# Variants of a minibinder against a phage gp6-like head-tail connector protein

The target is a phage gp6-like head-tail connector protein from Pseudoalteromonas.

Target sequence: MNFIRLESATQNALRLLKLETDDSIASVKPEIMAQLAFILACAQYEKNPREELSEGKVFTFGVLASRYFTAPIHNEFLANIDVIFEELLT

Starting binder sequence: SERERLVERLFRALLASLPGITPAEMTEAEVRYMARGLALNADPDVRPRFLPEGRFRFVVGPPPPQ

All structures and outcomes described here are computed predictions, and none has been measured at the bench.

1. The first variant changes the binder's L to Y at position 18 and M to Y at position 34. In the starting design, our initial reference, loop residue L18 rests against target V63 and L64, and M34 in helix 2 also meets target V63. Predicted binding is reduced, and the binder has no reliable placement. Two bulky rings may crowd this small aliphatic patch, though their effects cannot be separated.

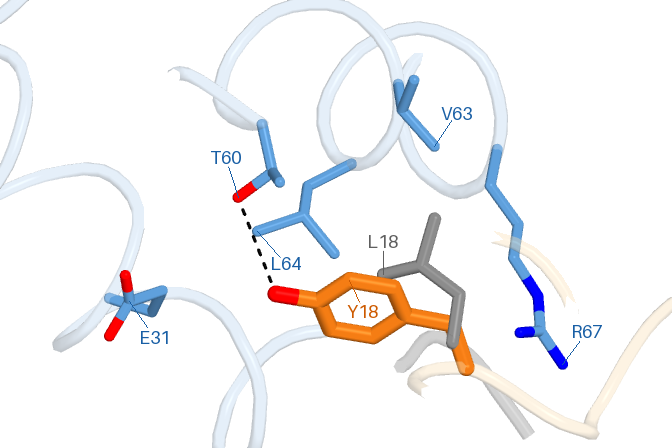
L to Y at position 18 near target T60, V63, L64 and R67, with the old side chain gray, the new one orange and target residues blue. Here and below, any dashes link polar atoms that lie close in one sampled model; only those that persist from model to model count as bonds in the text.

2. Next comes L to M at position 40, in helix 2. This leucine sits among target F59, F85, L88 and L89, and lies against target R50, to which its backbone hydrogen bonds. The predicted loss is large, and the complex becomes uncertain. Methionine is also hydrophobic, so the trouble probably lies in its longer, more flexible, unbranched shape.

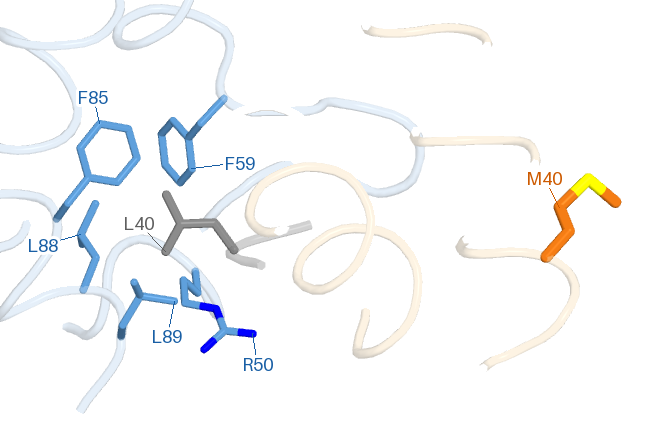
L to M at position 40, overlaid on the reference pose among target R50, F59, F85, L88 and L89.

3. P to R at position 63 alters the binder's tail, where the proline has no lasting contact with the target. Predicted binding is sharply reduced. No dependable arrangement of the two chains emerges, and the contacts do not explain why.

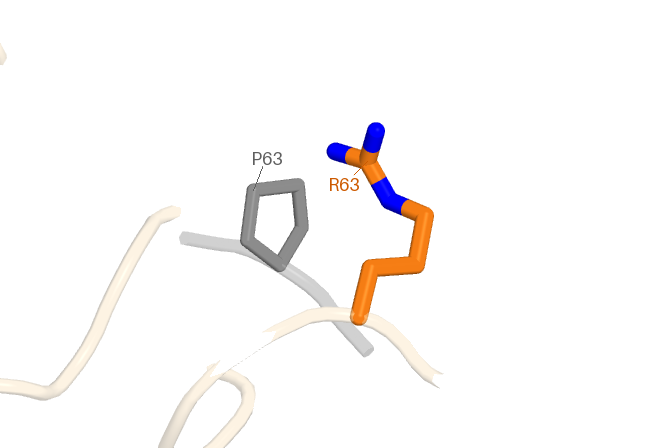
P to R at position 63, overlaid on the reference pose, with no target residue near enough to draw.

4. This variant pairs Y to K at position 33 with L to I at position 40. Binder Y33, in helix 2, lies across target G62, S66, I81 and F85 and hydrogen bonds to target D82, while binder L40 fills the neighboring hydrophobic pocket. The result is a large predicted loss, with the docking unresolved. Lysine probably cannot replace the ring's broad surface, but the pair does not tell us which change is responsible.

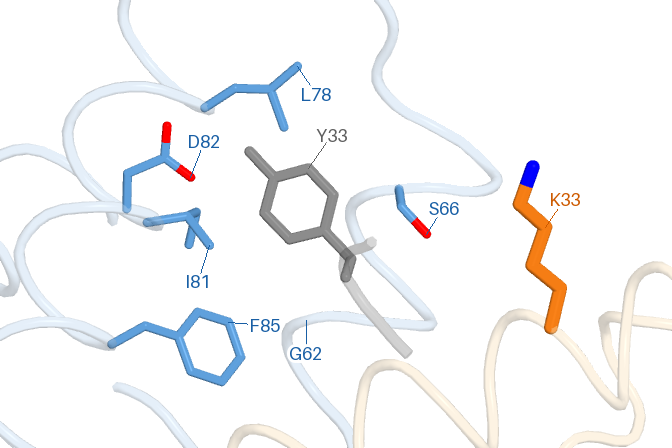
Y to K at position 33, overlaid on the reference pose beside target G62, S66, I81, D82 and F85.

5. Here the changes are S to T at position 17 and A to L at position 39. Binder S17, in helix 1, only grazes target T60, and binder A39, in helix 2, just reaches target R50 and L89. Predicted binding is reduced. The new contacts cannot be read with confidence, but these edge positions may have less room for branched side chains than their light contacts suggest.

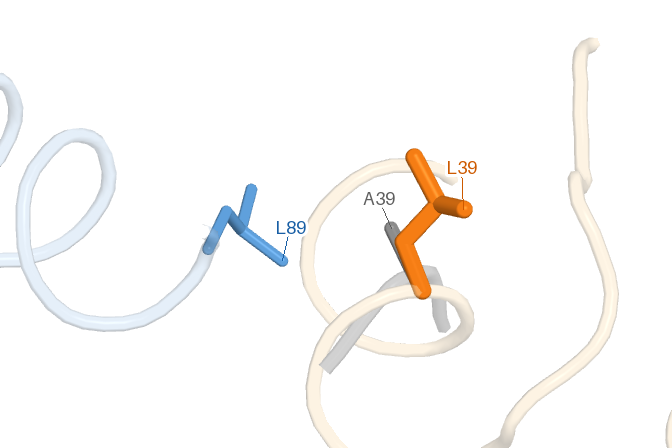
A to L at position 39, beside target L89.

6. Y to N at position 33 comes with G to F at position 37, a helical turn away. The tyrosine spans the target surface from G62 to F85, and the glycine brushes that same F85. Predicted binding is greatly reduced, and the binder finds no settled position. Asparagine likely gives up the ring's packing, while phenylalanine may wedge apart surfaces that glycine lets approach.

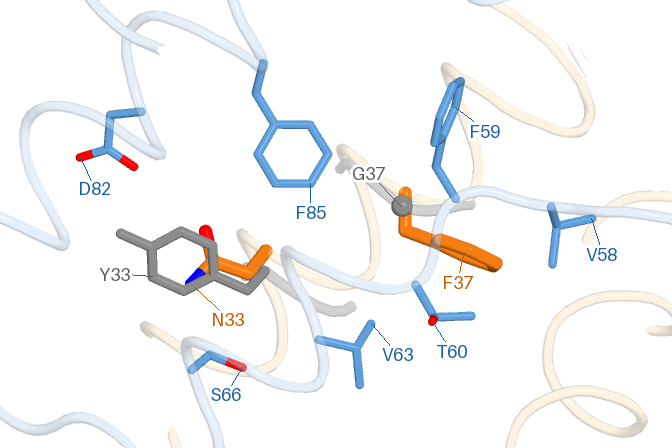
Y to N at position 33 and G to F at position 37, with target F59, V63, S66, D82 and F85.

7. The next pair is L to T at position 14 and R to A at position 36. Binder L14, in helix 1, touches target V58, and binder R36, in helix 2, forms a salt bridge with target D82 and leans on target F85. Predicted binding is improved, and this variant becomes the reference. T14 and A36 keep the contacts with target V58 and F85, but the salt bridge is gone. Binder L10 now reaches target G56 and V58, and binder E30 trades target S66 for V63, while binder L18 and N41 stop packing against target V63 and V58, respectively. Smaller side chains may let the helices settle differently, although neither change can be credited alone.

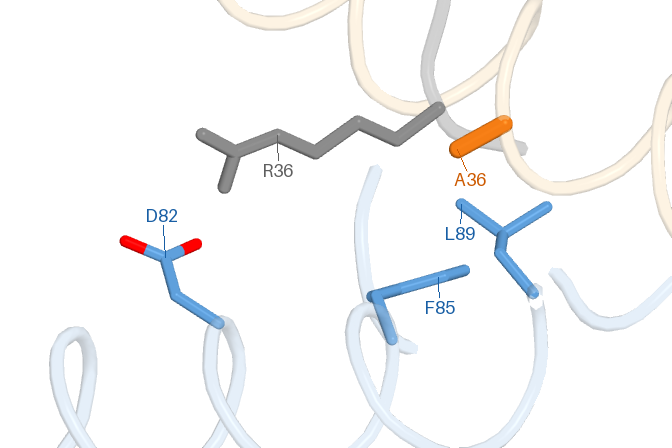
R to A at position 36, facing target D82, F85 and L89.

8. At the end of helix 2, L to G at position 40 is combined with N to W at position 41. The leucine occupies the pocket around target F59 and F85, and the asparagine now lies against target L53 and K57. There is a predicted loss. G40 only skims target R50 and L89, and W41 lies on target E55. Binder L38 gains target V58, while binder E30 loses target V63. The likely cost is an emptied pocket, which a tryptophan out on the target's loop does not refill.

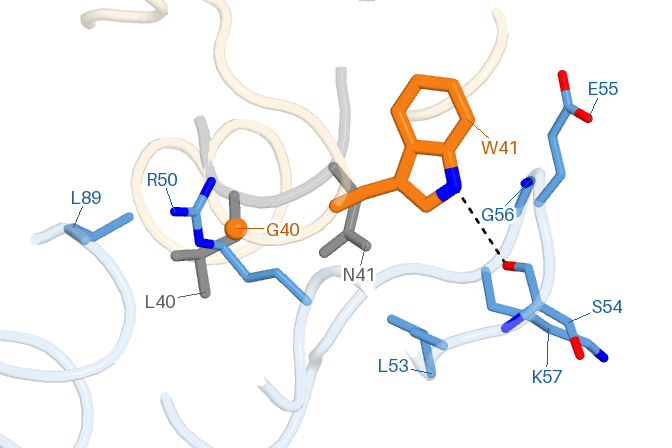
L to G at position 40 and N to W at position 41, with target R50, L53, E55, K57 and L89.

9. E to A at position 30 replaces a helix 2 glutamate that touches target V63 and R67 and makes a salt bridge with the latter. Predicted binding is strongly reduced, leaving no trustworthy model of the complex. Since this is a single change, the glutamate itself matters, probably through both its charge and its reach.

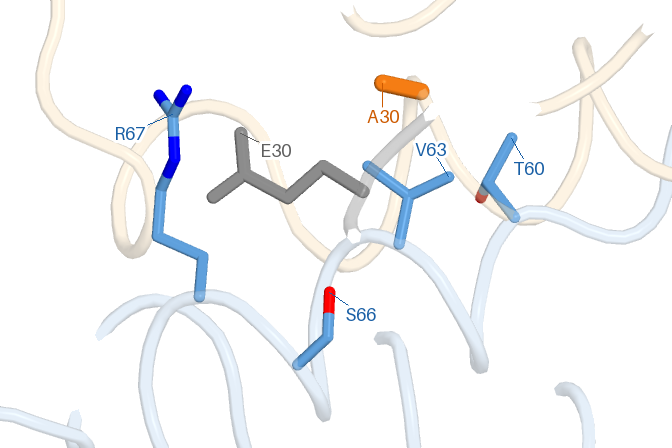
E to A at position 30, overlaid on the reference pose near target V63, S66 and R67.

10. This variant carries L to S at position 18 and N to Y at position 41. In the reference, the leucine contacts target T60 and L64, and the asparagine contacts target L53 and K57. Predicted binding is reduced, and the placement is uncertain. Serine may leave target L64 uncovered, or the ring may fit poorly against the target's loop.

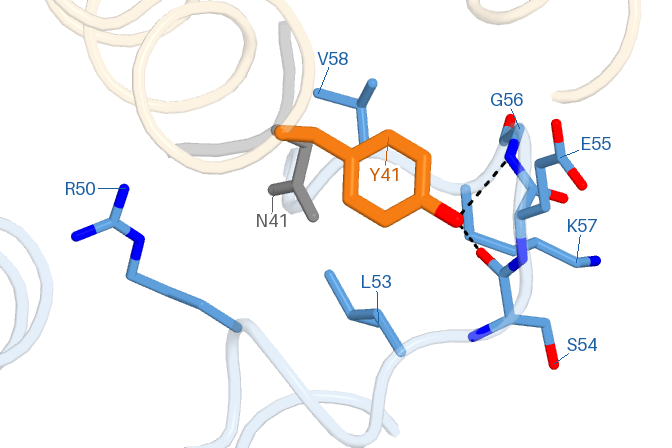
N to Y at position 41, beside target R50 and the target loop from L53 to V58.

11. L to I at position 40 now appears alone, at the residue surrounded by target R50, F59, F85, L88 and L89. It gives a predicted gain and is carried into the reference. Isoleucine keeps all those neighbors and the backbone hydrogen bond to target R50, so the contacts do not explain the difference. Its branched shape may fit more snugly than leucine or methionine. The result also points toward the lysine as the problem in variant 4, although the background differs.

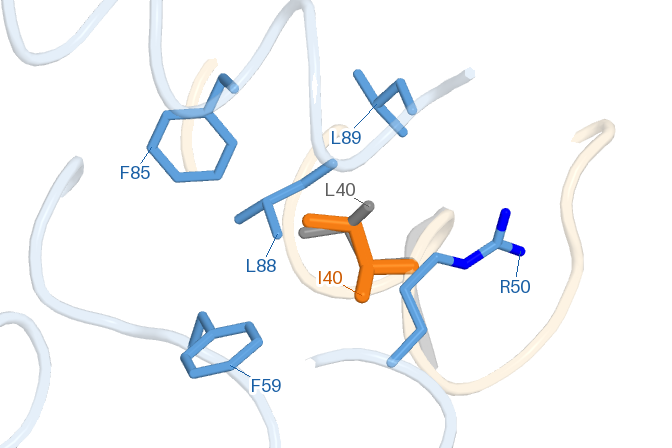
L to I at position 40, among target R50, F59, F85, L88 and L89.

12. P to R at position 63 returns on this newer reference, where the proline still has no regular partner on the target. Predicted binding is essentially unchanged, and the proline stays. The arginine finds no stable contact either, which fits a neutral result. Comparison with variant 3 suggests that its effect depends on the rest of the binder.

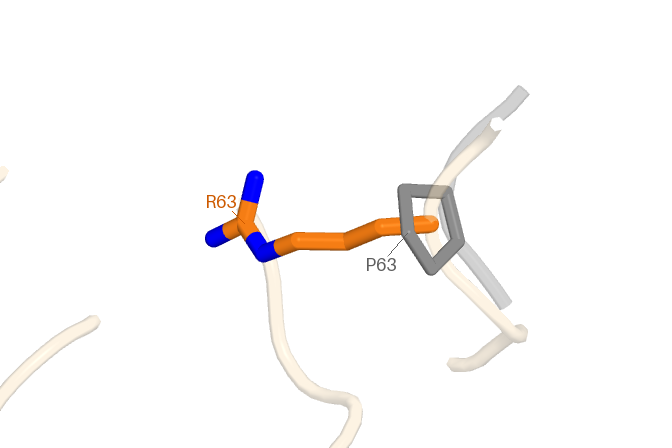
P to R at position 63, with no target residue within drawing distance.

13. Two changes fall in the loop between the binder's helices, G to K at position 20 and E to M at position 25. Both original residues hydrogen bond to target R67 through their backbones. A large predicted loss follows, with no convincing bound arrangement. Glycine may permit a turn that lysine disfavors, and the pair also makes the loop more positive beside an arginine.

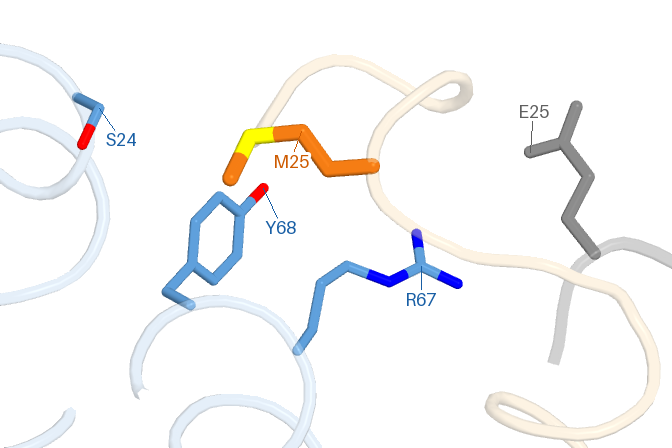
E to M at position 25, overlaid on the reference pose near target S24, R67 and Y68.

14. E to F at position 25 is paired with Y to L at position 33. The glutamate's backbone bonds to target R67, while the tyrosine covers target G62, V63, S66, I81 and F85 and hydrogen bonds to target D82. Predicted binding is much reduced, and the new contacts are undetermined. Leucine offers neither a flat ring nor a hydroxyl, a plausible cause, though the phenylalanine may contribute.

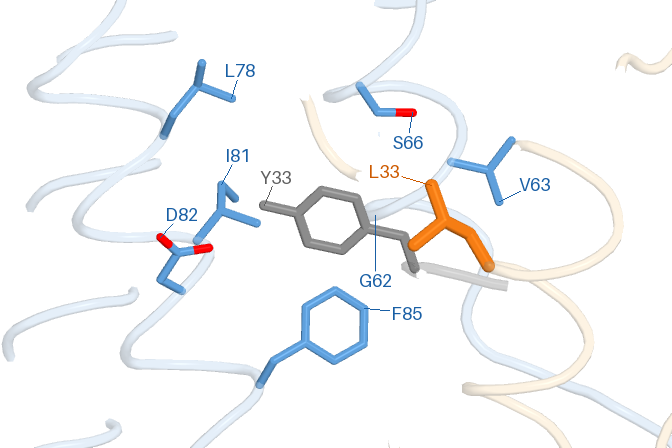
Y to L at position 33, with target G62, V63, S66, I81, D82 and F85.

15. P to L at position 44 changes a loop residue just past helix 2 that makes no consistent target contact. Predicted binding is improved, and L44 joins the reference. The leucine does not engage the target either, but binder D43 gains a salt bridge with target R50. Binder L38 and N41 both pick up target V58, and N41 leaves target L53. The effect seems indirect, perhaps because removing proline frees the backbone to reposition its neighbors.

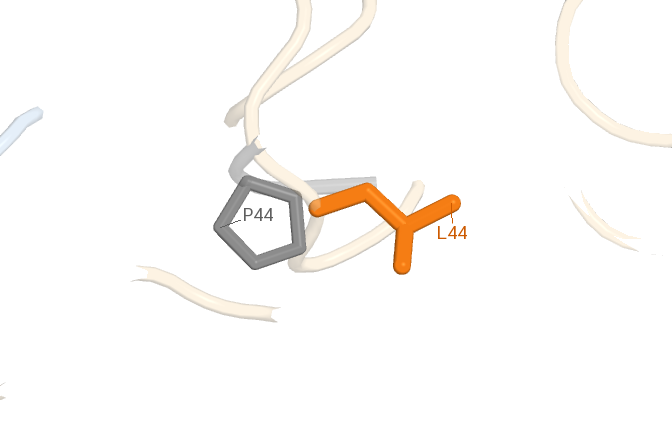
P to L at position 44, with no target residue close enough to show.

16. This variant combines E to N at position 25 with P to R at position 63. In the current reference the glutamate only grazes target R67, and the proline has no persistent contact. The predicted gain is large, and both changes are kept. N25 hydrogen bonds to target R67 through both backbone and side chain. R63 bonds to the backbone of target T90, despite lying near the like charge of target R50, and binder Q66 also settles against target T90. The pair may secure both ends of the interface, but neither change is isolated on this background.

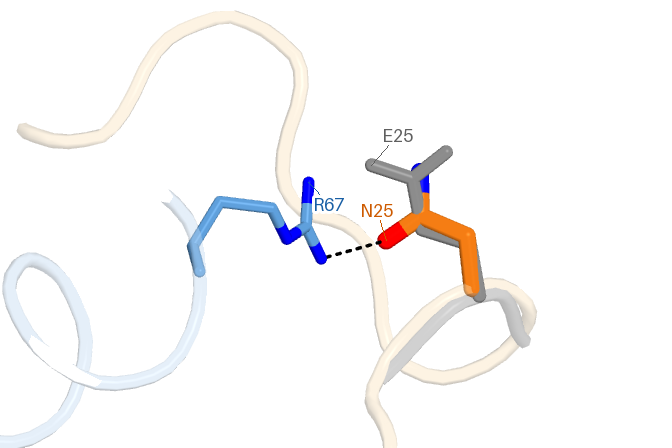
E to N at position 25, beside target R67.

17. A to Y at position 39 replaces an alanine whose backbone now hydrogen bonds to target R50. Predicted binding is sharply reduced. The tyrosine lies against target R50 and L89, and binder A36 also reaches that L89, but the backbone bond is lost. The ring probably disturbs the geometry around the target arginine by more than the extra packing repays.

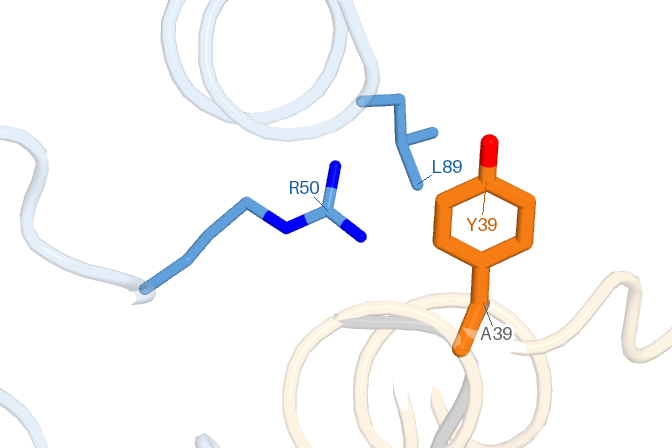
A to Y at position 39, with target R50 and L89.

18. A to K at position 36 puts a long, positive side chain where alanine touches target F85. Predicted binding is about unchanged, so the reference keeps alanine. Lysine retains target F85 and adds target L89, without the salt bridge that arginine makes in the starting design. Its added packing may just offset the cost of ordering a flexible chain.

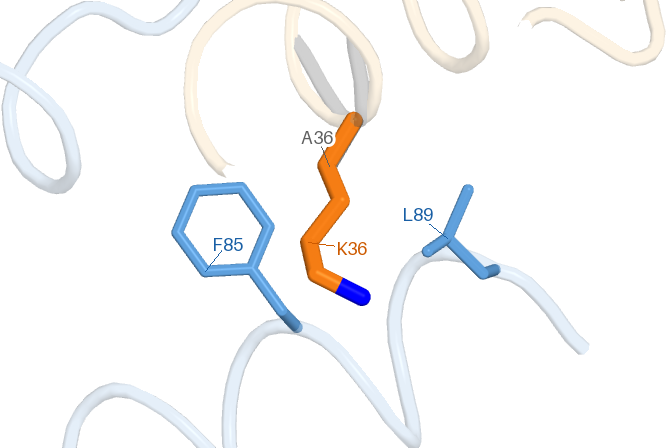
A to K at position 36, with target F85 and L89.

The best design overall is variant 16, whose predicted binding is greatly improved over the start. It carries T14, N25, A36, I40, L44 and R63.

Final binder sequence: SERERLVERLFRATLASLPGITPANMTEAEVRYMAAGLAINADLDVRPRFLPEGRFRFVVGPRPPQ

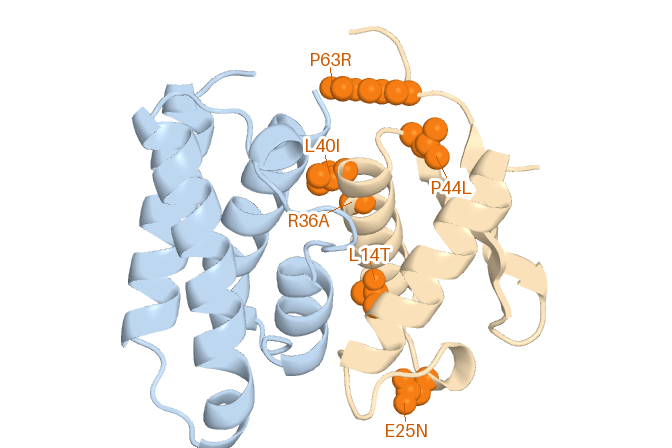
The whole final complex, with the target pale blue, the binder pale orange and side chains that differ from the start as orange spheres.

The predictions favor a binder whose second helix presents two anchors. One is a branched hydrophobic residue at position 40, best isoleucine among those tried, for the pocket of target F59, F85, L88 and L89. The other is tyrosine at position 33, covering the surface around target V63 and F85 and bonding to target D82. Every variant lacking it shows a large predicted loss, though each carries a second change. Around these anchors, binder L18 and M34 cover target L64 and V63, and binder L10, T14, L38 and N41 gather around target V58.

Two target arginines flank this core, and the predictions favor giving both polar partners. Target R67 takes a salt bridge from binder E30 and hydrogen bonds from binder G20 and N25. Target R50 pairs with binder D43, apparently helped by replacing proline at position 44, and with the backbone of binder A39. In the final context, binder R63 and Q66 also reach target T90, while position 36 accepts alanine or lysine and needs no salt bridge.

The predictions disfavor removing the glutamate at binder position 30, methionine at 40 and bulk at 39. On the weaker evidence of paired changes, they also disfavor emptying the pocket at 40, replacing the glycines at 20 and 37, and placing aromatic rings at 18, 34 or 41.